Fitting a Nanobody to Arcpr_0226

How does a protein grip a surface where greasy side chains lie among charges of both signs? It must cover the nonpolar patches without stripping water from charged groups that find no new partner. That is the problem posed by this site on Arcpr_0226, a UPF0248 protein from Archaeoglobi. Every structure and binding effect described here is computed, and none has been measured.

The target: MKIKEILDKFKWHPNYDISKVTVVYIDRPKGFSEIRGDEIEKAGYKFLYLKSGLMIPVHRVVEIRYDKEVVWRKGDVEKQV

The starting nanobody: EVQLVESGGGLVQAGGSLGLSCSASGLVFIFHNMGWYRQAPGKQREFVARITDDGSTNYADTVKGRFTISRDNAKNTVYLQMNSLKPEDTAVYYCSSRLSSRTPYWGQGTLVTVSS

Predicted starting complex, target first:
Amino acid sequence: MKIKEILDKFKWHPNYDISKVTVVYIDRPKGFSEIRGDEIEKAGYKFLYLKSGLMIPVHRVVEIRYDKEVVWRKGDVEKQV
Amino acid sequence: EVQLVESGGGLVQAGGSLGLSCSASGLVFIFHNMGWYRQAPGKQREFVARITDDGSTNYADTVKGRFTISRDNAKNTVYLQMNSLKPEDTAVYYCSSRLSSRTPYWGQGTLVTVSS
Repeated sequence: MKIKEILDKFKWHPNYDISKVTVVYIDRPKGFSEIRGDEIEKAGYKFLYLKSGLMIPVHRVVEIRYDKEVVWRKGDVEKQV
Repeated sequence: EVQLVESGGGLVQAGGSLGLSCSASGLVFIFHNMGWYRQAPGKQREFVARITDDGSTNYADTVKGRFTISRDNAKNTVYLQMNSLKPEDTAVYYCSSRLSSRTPYWGQGTLVTVSS
């Protein structure tokens, strides 16, 4: 599942709260930074567009959490039937 | 803390029907693939049915056409409807939950006994 699709599911699903989403990304020189889901104006396939005007390349995203659960992590293999 | 709690097990006569439920908490249910496994005494745990996060289903050959897995994402619940039950369906039925290729979570199981 692509990062855009994950973030859009949290944004539009009635049982979930986008403000509980955390996105972790590679941010030079600090290594990693976190943003909350409610800081994202729009999720694209190549960039996350923040309400601040910042654009984060999707390929720098390493983790998405909802509350305490890591729901996506870079390098995870999709399950097969 | 992740919990899977099965319910609906019991004693049923051969040819009868029984519905199982599994309630999940402490996880983002919409991204989990859910499954049912069973273990008869003295046997290895075996796959029964699986439903993916997008709703695709898969069944063991021994239950195809008789069992139906479904999910309710609003209730964080997965179901197993068992019809045309046979004595060989007697087992402890376990709910499973898996995110991607990670190690699955397991419930404590519910006993189903099918008498002739």

Numbering is sequential along each chain, with no antibody scheme applied. At the start, the binder's CDR1 loop places V28, I30 and F31 against a largely nonpolar target patch around F10, Y16 and V71, while CDR3 runs alongside target residues V70 to V77. Changes always refer to the binder, and each mutant is built from and compared with the best design so far, the incumbent.

1. Problem: Should I prioritize F31V with N58D? Solution: No, predicted binding falls. F31 in CDR1 nestles among the target's M1, I6, K9, F10 and V71, while N58 in CDR2 only grazes target V81. The mutant cannot be placed reliably. Valine may be too short to fill the hollow, though the new acid could also matter.

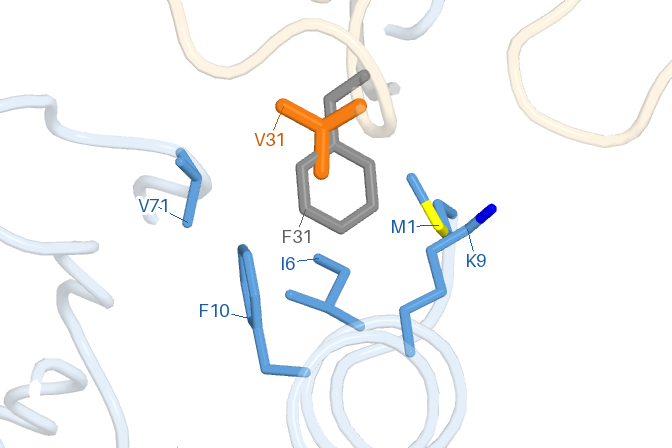
F31V beside target M1, I6, K9, F10 and V71, with the old side chain gray, the new one orange and target residues blue. The close-ups each come from a single predicted structure, whose polar contacts are dashed; some don't hold up in repeat predictions, and the text doesn't count them.

2. Problem: Consider S56R with S101T. Does the pair raise, lower or preserve binding? Solution: It roughly preserves predicted binding, so the incumbent stays. In CDR2, R56 just reaches target V81, where serine had no lasting contact. In CDR3, T101 trades a backbone hydrogen bond with target V77 for contact with V77, E78 and K79, perhaps an even exchange.

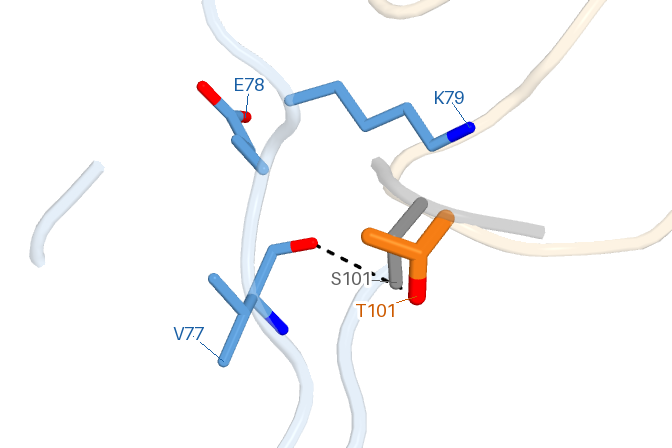
S101T beside target V77, E78 and K79.

3. Problem: Is the F31L, S100F mutant expected to keep, gain or lose binding? Solution: It is likely to keep it, and is not adopted. Leucine reaches the same target residues as F31. In CDR3, S100 only skims the target, whereas F100 lies against its W72, D76, V77 and E78. Binder D53 also gains a salt bridge to target K9, while binder R98 nears the like-charged K79. The added contacts bring no clear net benefit.

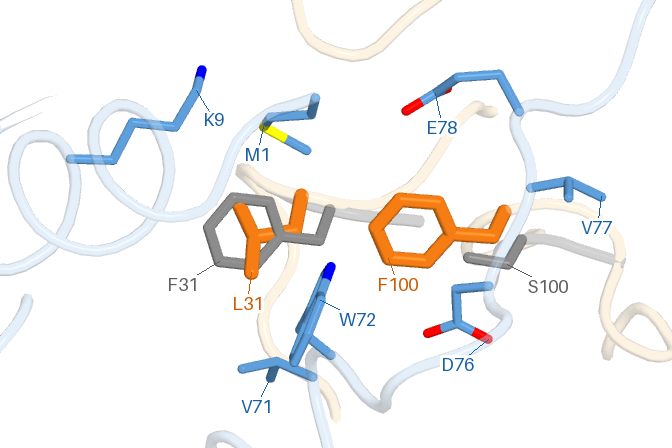
F31L and S100F with target M1, K9, V71, W72 and D76 to E78.

4. Problem: Should I prioritize H32Y with S100F? Solution: Yes, predicted binding rises sharply, and this becomes the incumbent. Y32 in CDR1 touches and hydrogen-bonds to target E69, just as histidine did. F100 again covers target W72 and D76 to E78, and binder R102 now leans on target R73. Since S100F gave no gain alongside F31L, tyrosine may be important, or leucine may have masked a benefit. The contacts cannot settle which.

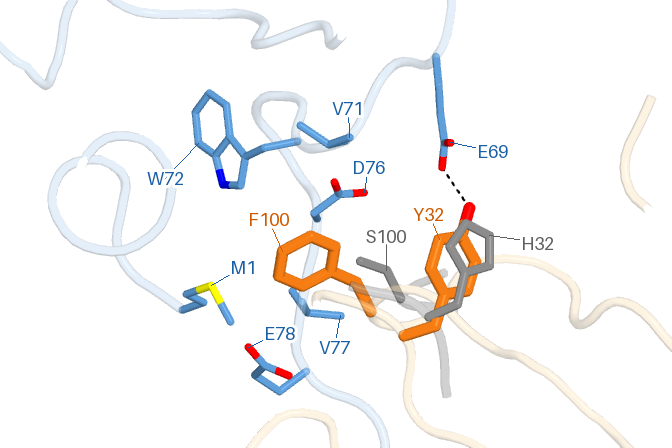
S100F and H32Y with target E69, W72 and D76 to E78.

5. Problem: What do F31W and R102F do to binding? Solution: They lower it greatly in the prediction, leaving no trustworthy model of the complex. Tryptophan may crowd the hollow that F31 occupies. In CDR3, phenylalanine cannot reproduce R102's salt bridge to target D76 or its side-chain hydrogen bonding to the V70 backbone. Either change could be responsible.

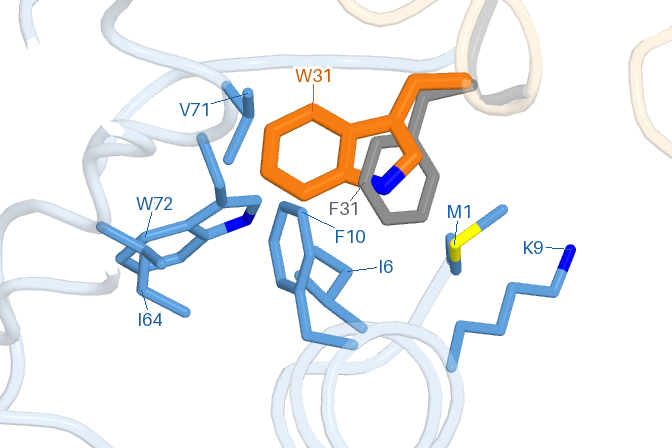
F31W, laid onto the earlier design's pose, among target M1, I6, K9, F10, V71 and W72.

6. Problem: Would F100S with R102L keep, gain or lose binding? Solution: It is likely to lose a great deal. No dependable pose emerges, but the incumbent suggests why: serine removes the ring lying against target W72, and leucine removes the charge paired with target D76.

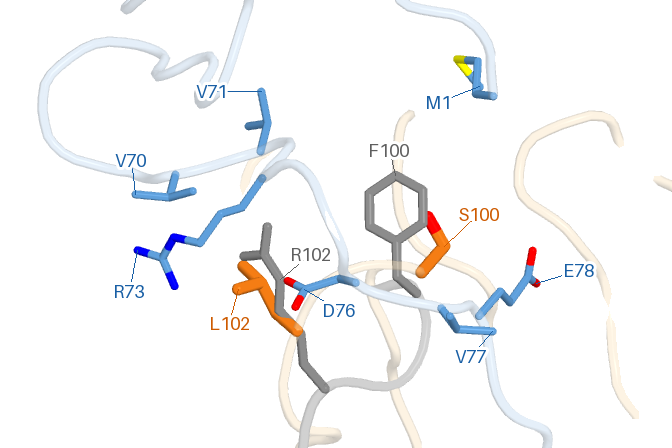
F100S and R102L near target V70, V71, R73 and D76 to E78.

7. Problem: Is V28T with R50E worth prioritizing? Solution: No, predicted binding falls steeply, and the docking becomes uncertain. V28 sits among the target's F10, Y16, Y66, E69 and V71. Threonine has a similar shape but brings a hydroxyl into mostly nonpolar surroundings, which may be costly. R50E also reverses the charge of a CDR2 residue touching target V81, so the cause stays open.

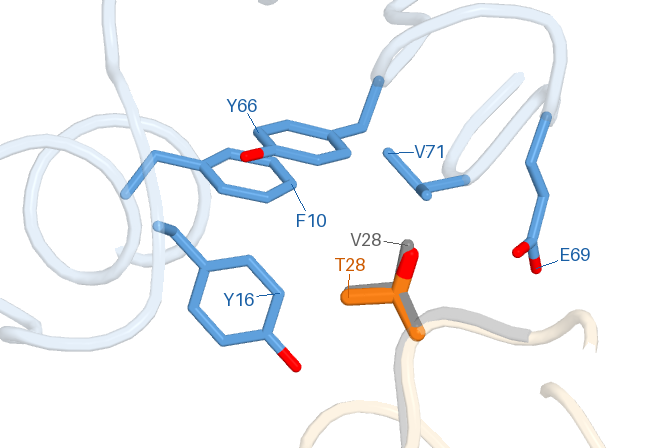
V28T, laid onto the earlier design's pose, among target F10, Y16, Y66, E69 and V71.

8. Problem: Consider I30M with L99M. How does binding respond? Solution: The computed binding drops sharply. M30 keeps isoleucine's contacts with target H13 and Y16 and adds K9 and F10. M99 in CDR3 touches target V71 as leucine did, while binder R102 slips off target R73. These contacts hardly explain so large a loss, though flexible methionines may pay more to hold still than branched side chains do.

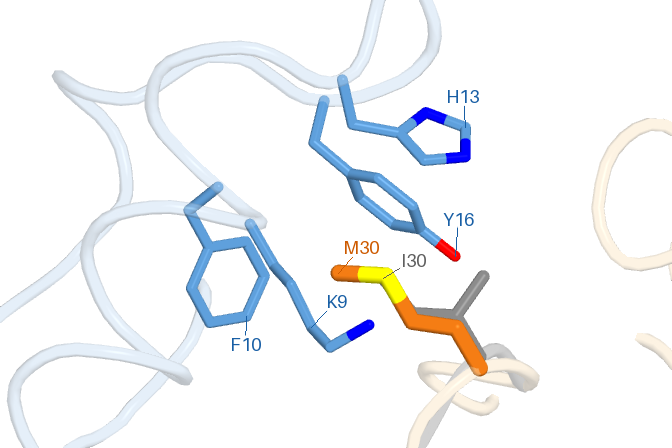
I30M beside target K9, F10, H13 and Y16.

9. Problem: What is expected of F31Y with R98I? Solution: A large loss of binding is likely, and the mutant has no reliable pose. Tyrosine adds a hydroxyl that the greasy hollow around position 31 may not accommodate. Isoleucine removes the positive charge of R98, a CDR3 residue resting against target K79. Any relief from repulsion fails to rescue the pair.

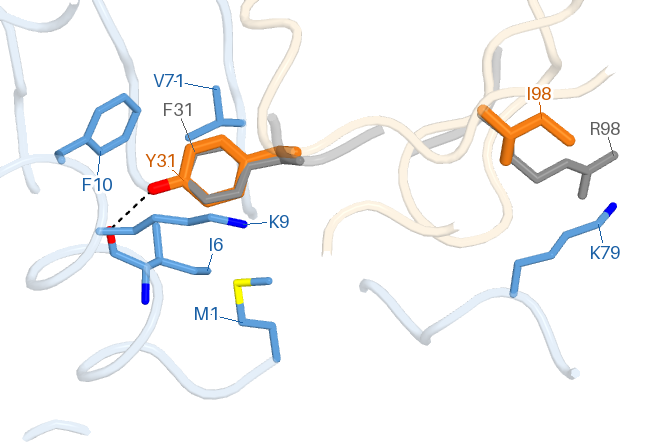
F31Y and R98I with target M1, I6, K9, F10, V71 and K79.

10. Problem: Should I prioritize L27G with D53Y? Solution: There is no particular reason to, as predicted binding is about unchanged and the incumbent stands. Position 27 in CDR1 only brushes target E69 either way. In CDR2, Y53 gives up the salt bridge to target K9 and rests on M1, which binder F100 now touches too. That bridge appears replaceable here.

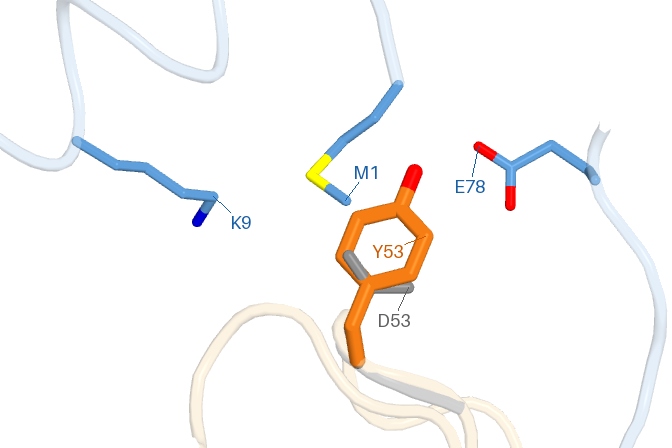
D53Y near target M1, K9 and E78.

11. Problem: Do F100H and S101G raise, lower or preserve binding? Solution: They are predicted to lower it greatly. H100 stays by target V77 and E78 and hydrogen-bonds to the E78 backbone, but leaves W72 and D76. G101 keeps the backbone pairing with V77 while losing serine's side-chain bond to it. A new polar contact seems poor compensation for these losses.

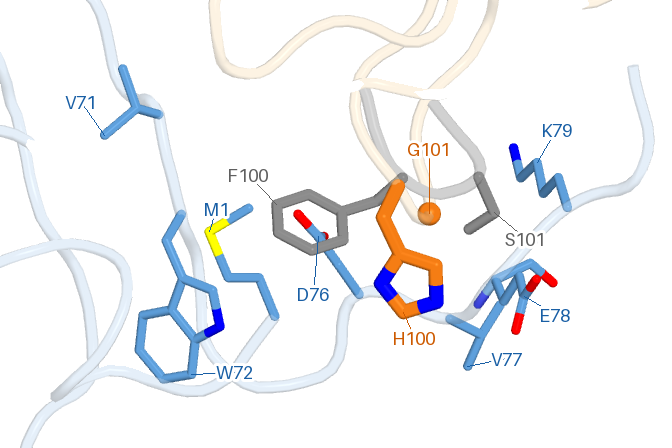
F100H and S101G near target W72 and D76 to K79.

12. Problem: Will I30R with S101R keep, gain or lose binding? Solution: It is likely to lose heavily, with no credible pose. I30 lies against target H13 and Y16, and S101 tucks close to the V77 backbone. Long, charged arginines may suit neither spot, especially with target K9 and K79 nearby.

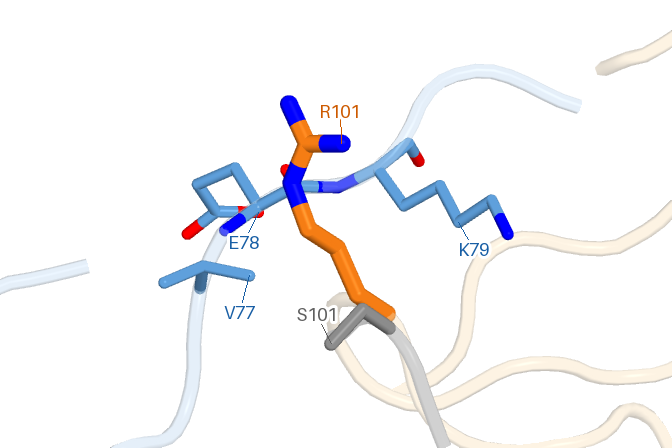
S101R, laid onto the earlier design's pose, beside target V77, E78 and K79.

13. Problem: Does F31L with N33Q deserve priority? Solution: Yes, predicted binding rises, and this mutant becomes the incumbent. L31 keeps target M1, I6, F10 and V71 but lets go of K9. In CDR1, Q33 has no lasting contact, where asparagine grazed target K79. Binder F100 now reaches M1, so the smaller leucine may let the loops settle more snugly. F31L gave no gain in mutant 3, however, and cannot take sole credit.

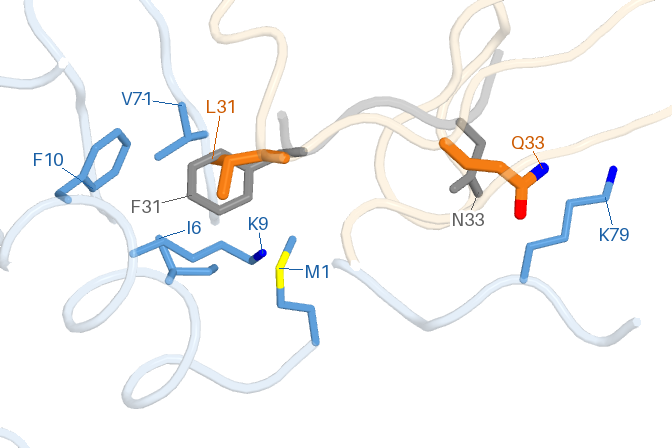
F31L and N33Q with target M1, I6, K9, F10, V71 and K79.

14. Problem: Consider F100S with S101T. What happens to binding? Solution: It falls sharply in the model. S100 abandons target M1 and W72 and only skims D76 to E78. T101 touches V77 and K79 but loses serine's hydrogen bonds to V77. Because S101T was tolerated in mutant 2, the missing ring is the likelier cause.

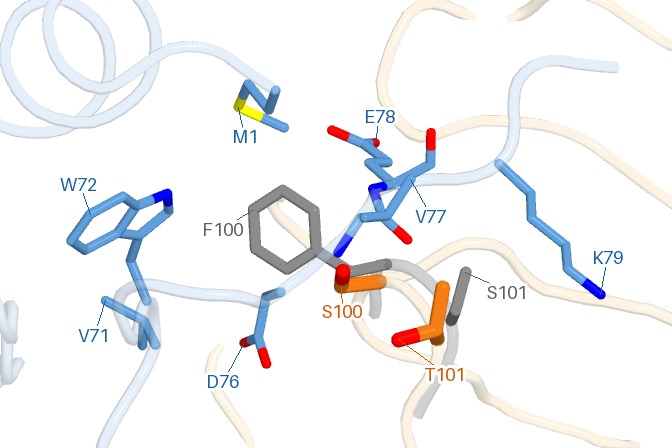
F100S and S101T near target M1, W72 and D76 to K79.

15. Problem: How is D53T with F100Q expected to fare? Solution: It is likely to lose much of its binding. T53 exchanges the salt bridge to target K9 for contact with M1. Q100 still touches target W72 and D76 and hydrogen-bonds to the backbone of R73, D76 and K79, but no longer rests against M1, V77 or E78. Since mutant 10 coped without the bridge, polar bonds probably substitute poorly for phenylalanine's broad face.

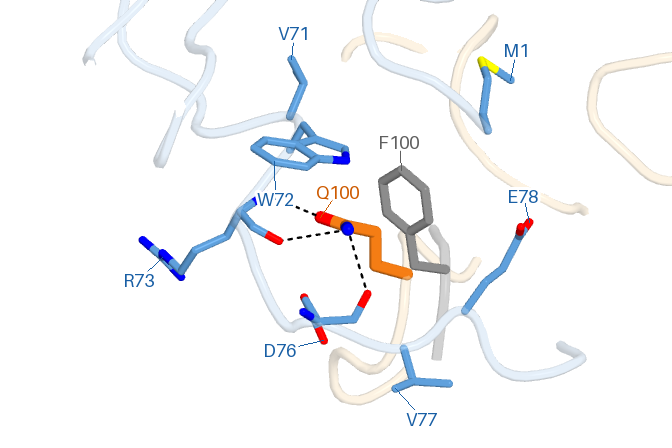
F100Q near target M1, W72, R73 and D76 to E78.

16. Problem: Should I prioritize R98I with R102Q? Solution: No, predicted binding falls steeply. I98 touches target K79 and V81 without the charge repulsion. Q102, however, loses the D76 salt bridge and the bond to the V70 backbone, and binder S101 loosens its hold on target V77. Losing the R102 anchor is a plausible cause, though R98I also appeared in a weaker mutant earlier.

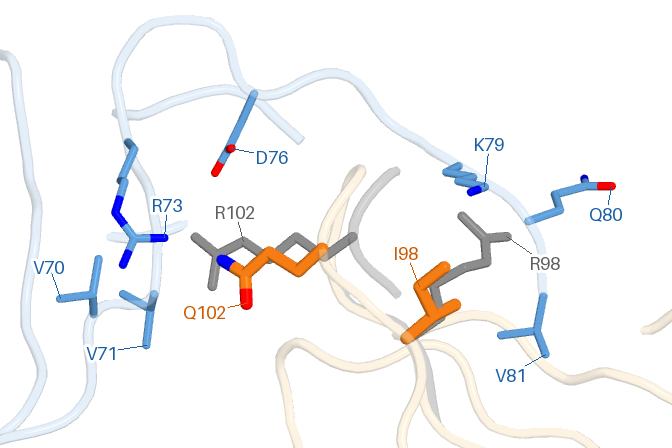
R102Q and R98I with target V70, R73, D76, K79 and V81.

17. Problem: Do Y32H and F100G raise, lower or preserve binding? Solution: They lower predicted binding greatly, and the complex cannot be modelled with confidence. Histidine bonded to target E69 in the starting design, so it may still be able to. Glycine leaves no side chain to cover target M1 and W72, and may make CDR3 floppier.

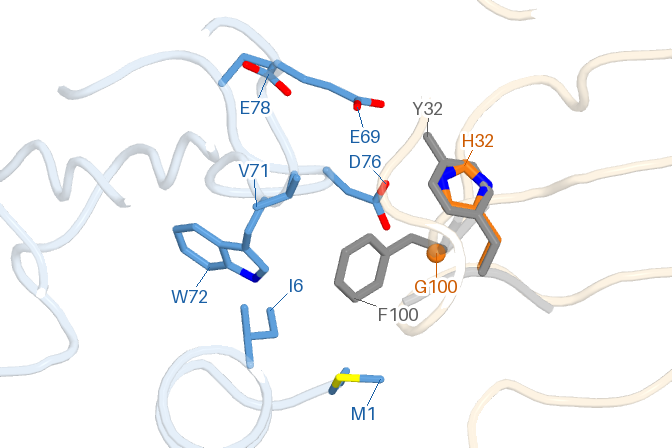
F100G and Y32H near target M1, E69, W72, D76 and E78.

The best design overall is mutant 13, which carries F31L, H32Y, N33Q and S100F. Its modelled interface is confident, and its predicted binding is far better than the start's.

Its sequence: EVQLVESGGGLVQAGGSLGLSCSASGLVFILYQMGWYRQAPGKQREFVARITDDGSTNYADTVKGRFTISRDNAKNTVYLQMNSLKPEDTAVYYCSSRLFSRTPYWGQGTLVTVSS

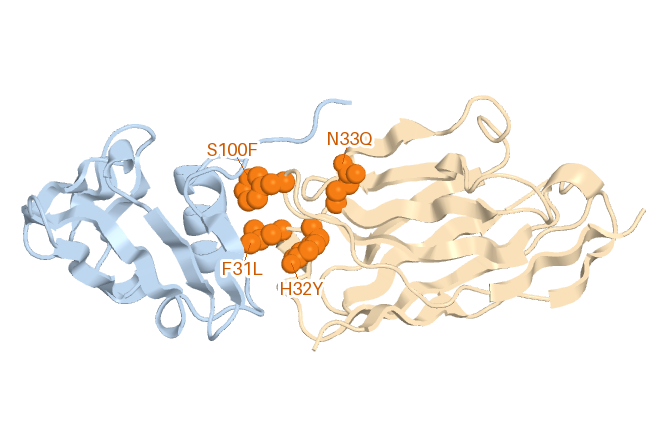
The final complex, with the target pale blue, the binder pale orange and side chains that differ from the start as orange spheres.

So what does this target want? Every mutant carries paired changes, so these preferences are inferences. In CDR1, the predictions favor branched, nonpolar side chains: V28 against the target's aromatic cluster, I30 by target H13 and Y16, and L31 in the hollow formed by target M1, I6, F10 and V71, which also accepts phenylalanine. Beside them, they favor Y32 hydrogen-bonding to target E69.

In CDR3, they favor L99 on target V71, F100 spanning target M1 and W72, a small S101 bonded to the V77 backbone, and R102 engaging D76 and the V70 backbone. R98 is worth retaining despite its like-charged neighbor, while binder positions 27, 53 and 56 look more forgiving.

The predictions discourage valine, tyrosine or tryptophan at 31, polar or charged residues at 28 and 30, methionines at 30 and 99 together, small or polar replacements for F100, and any loss of the charge at 102.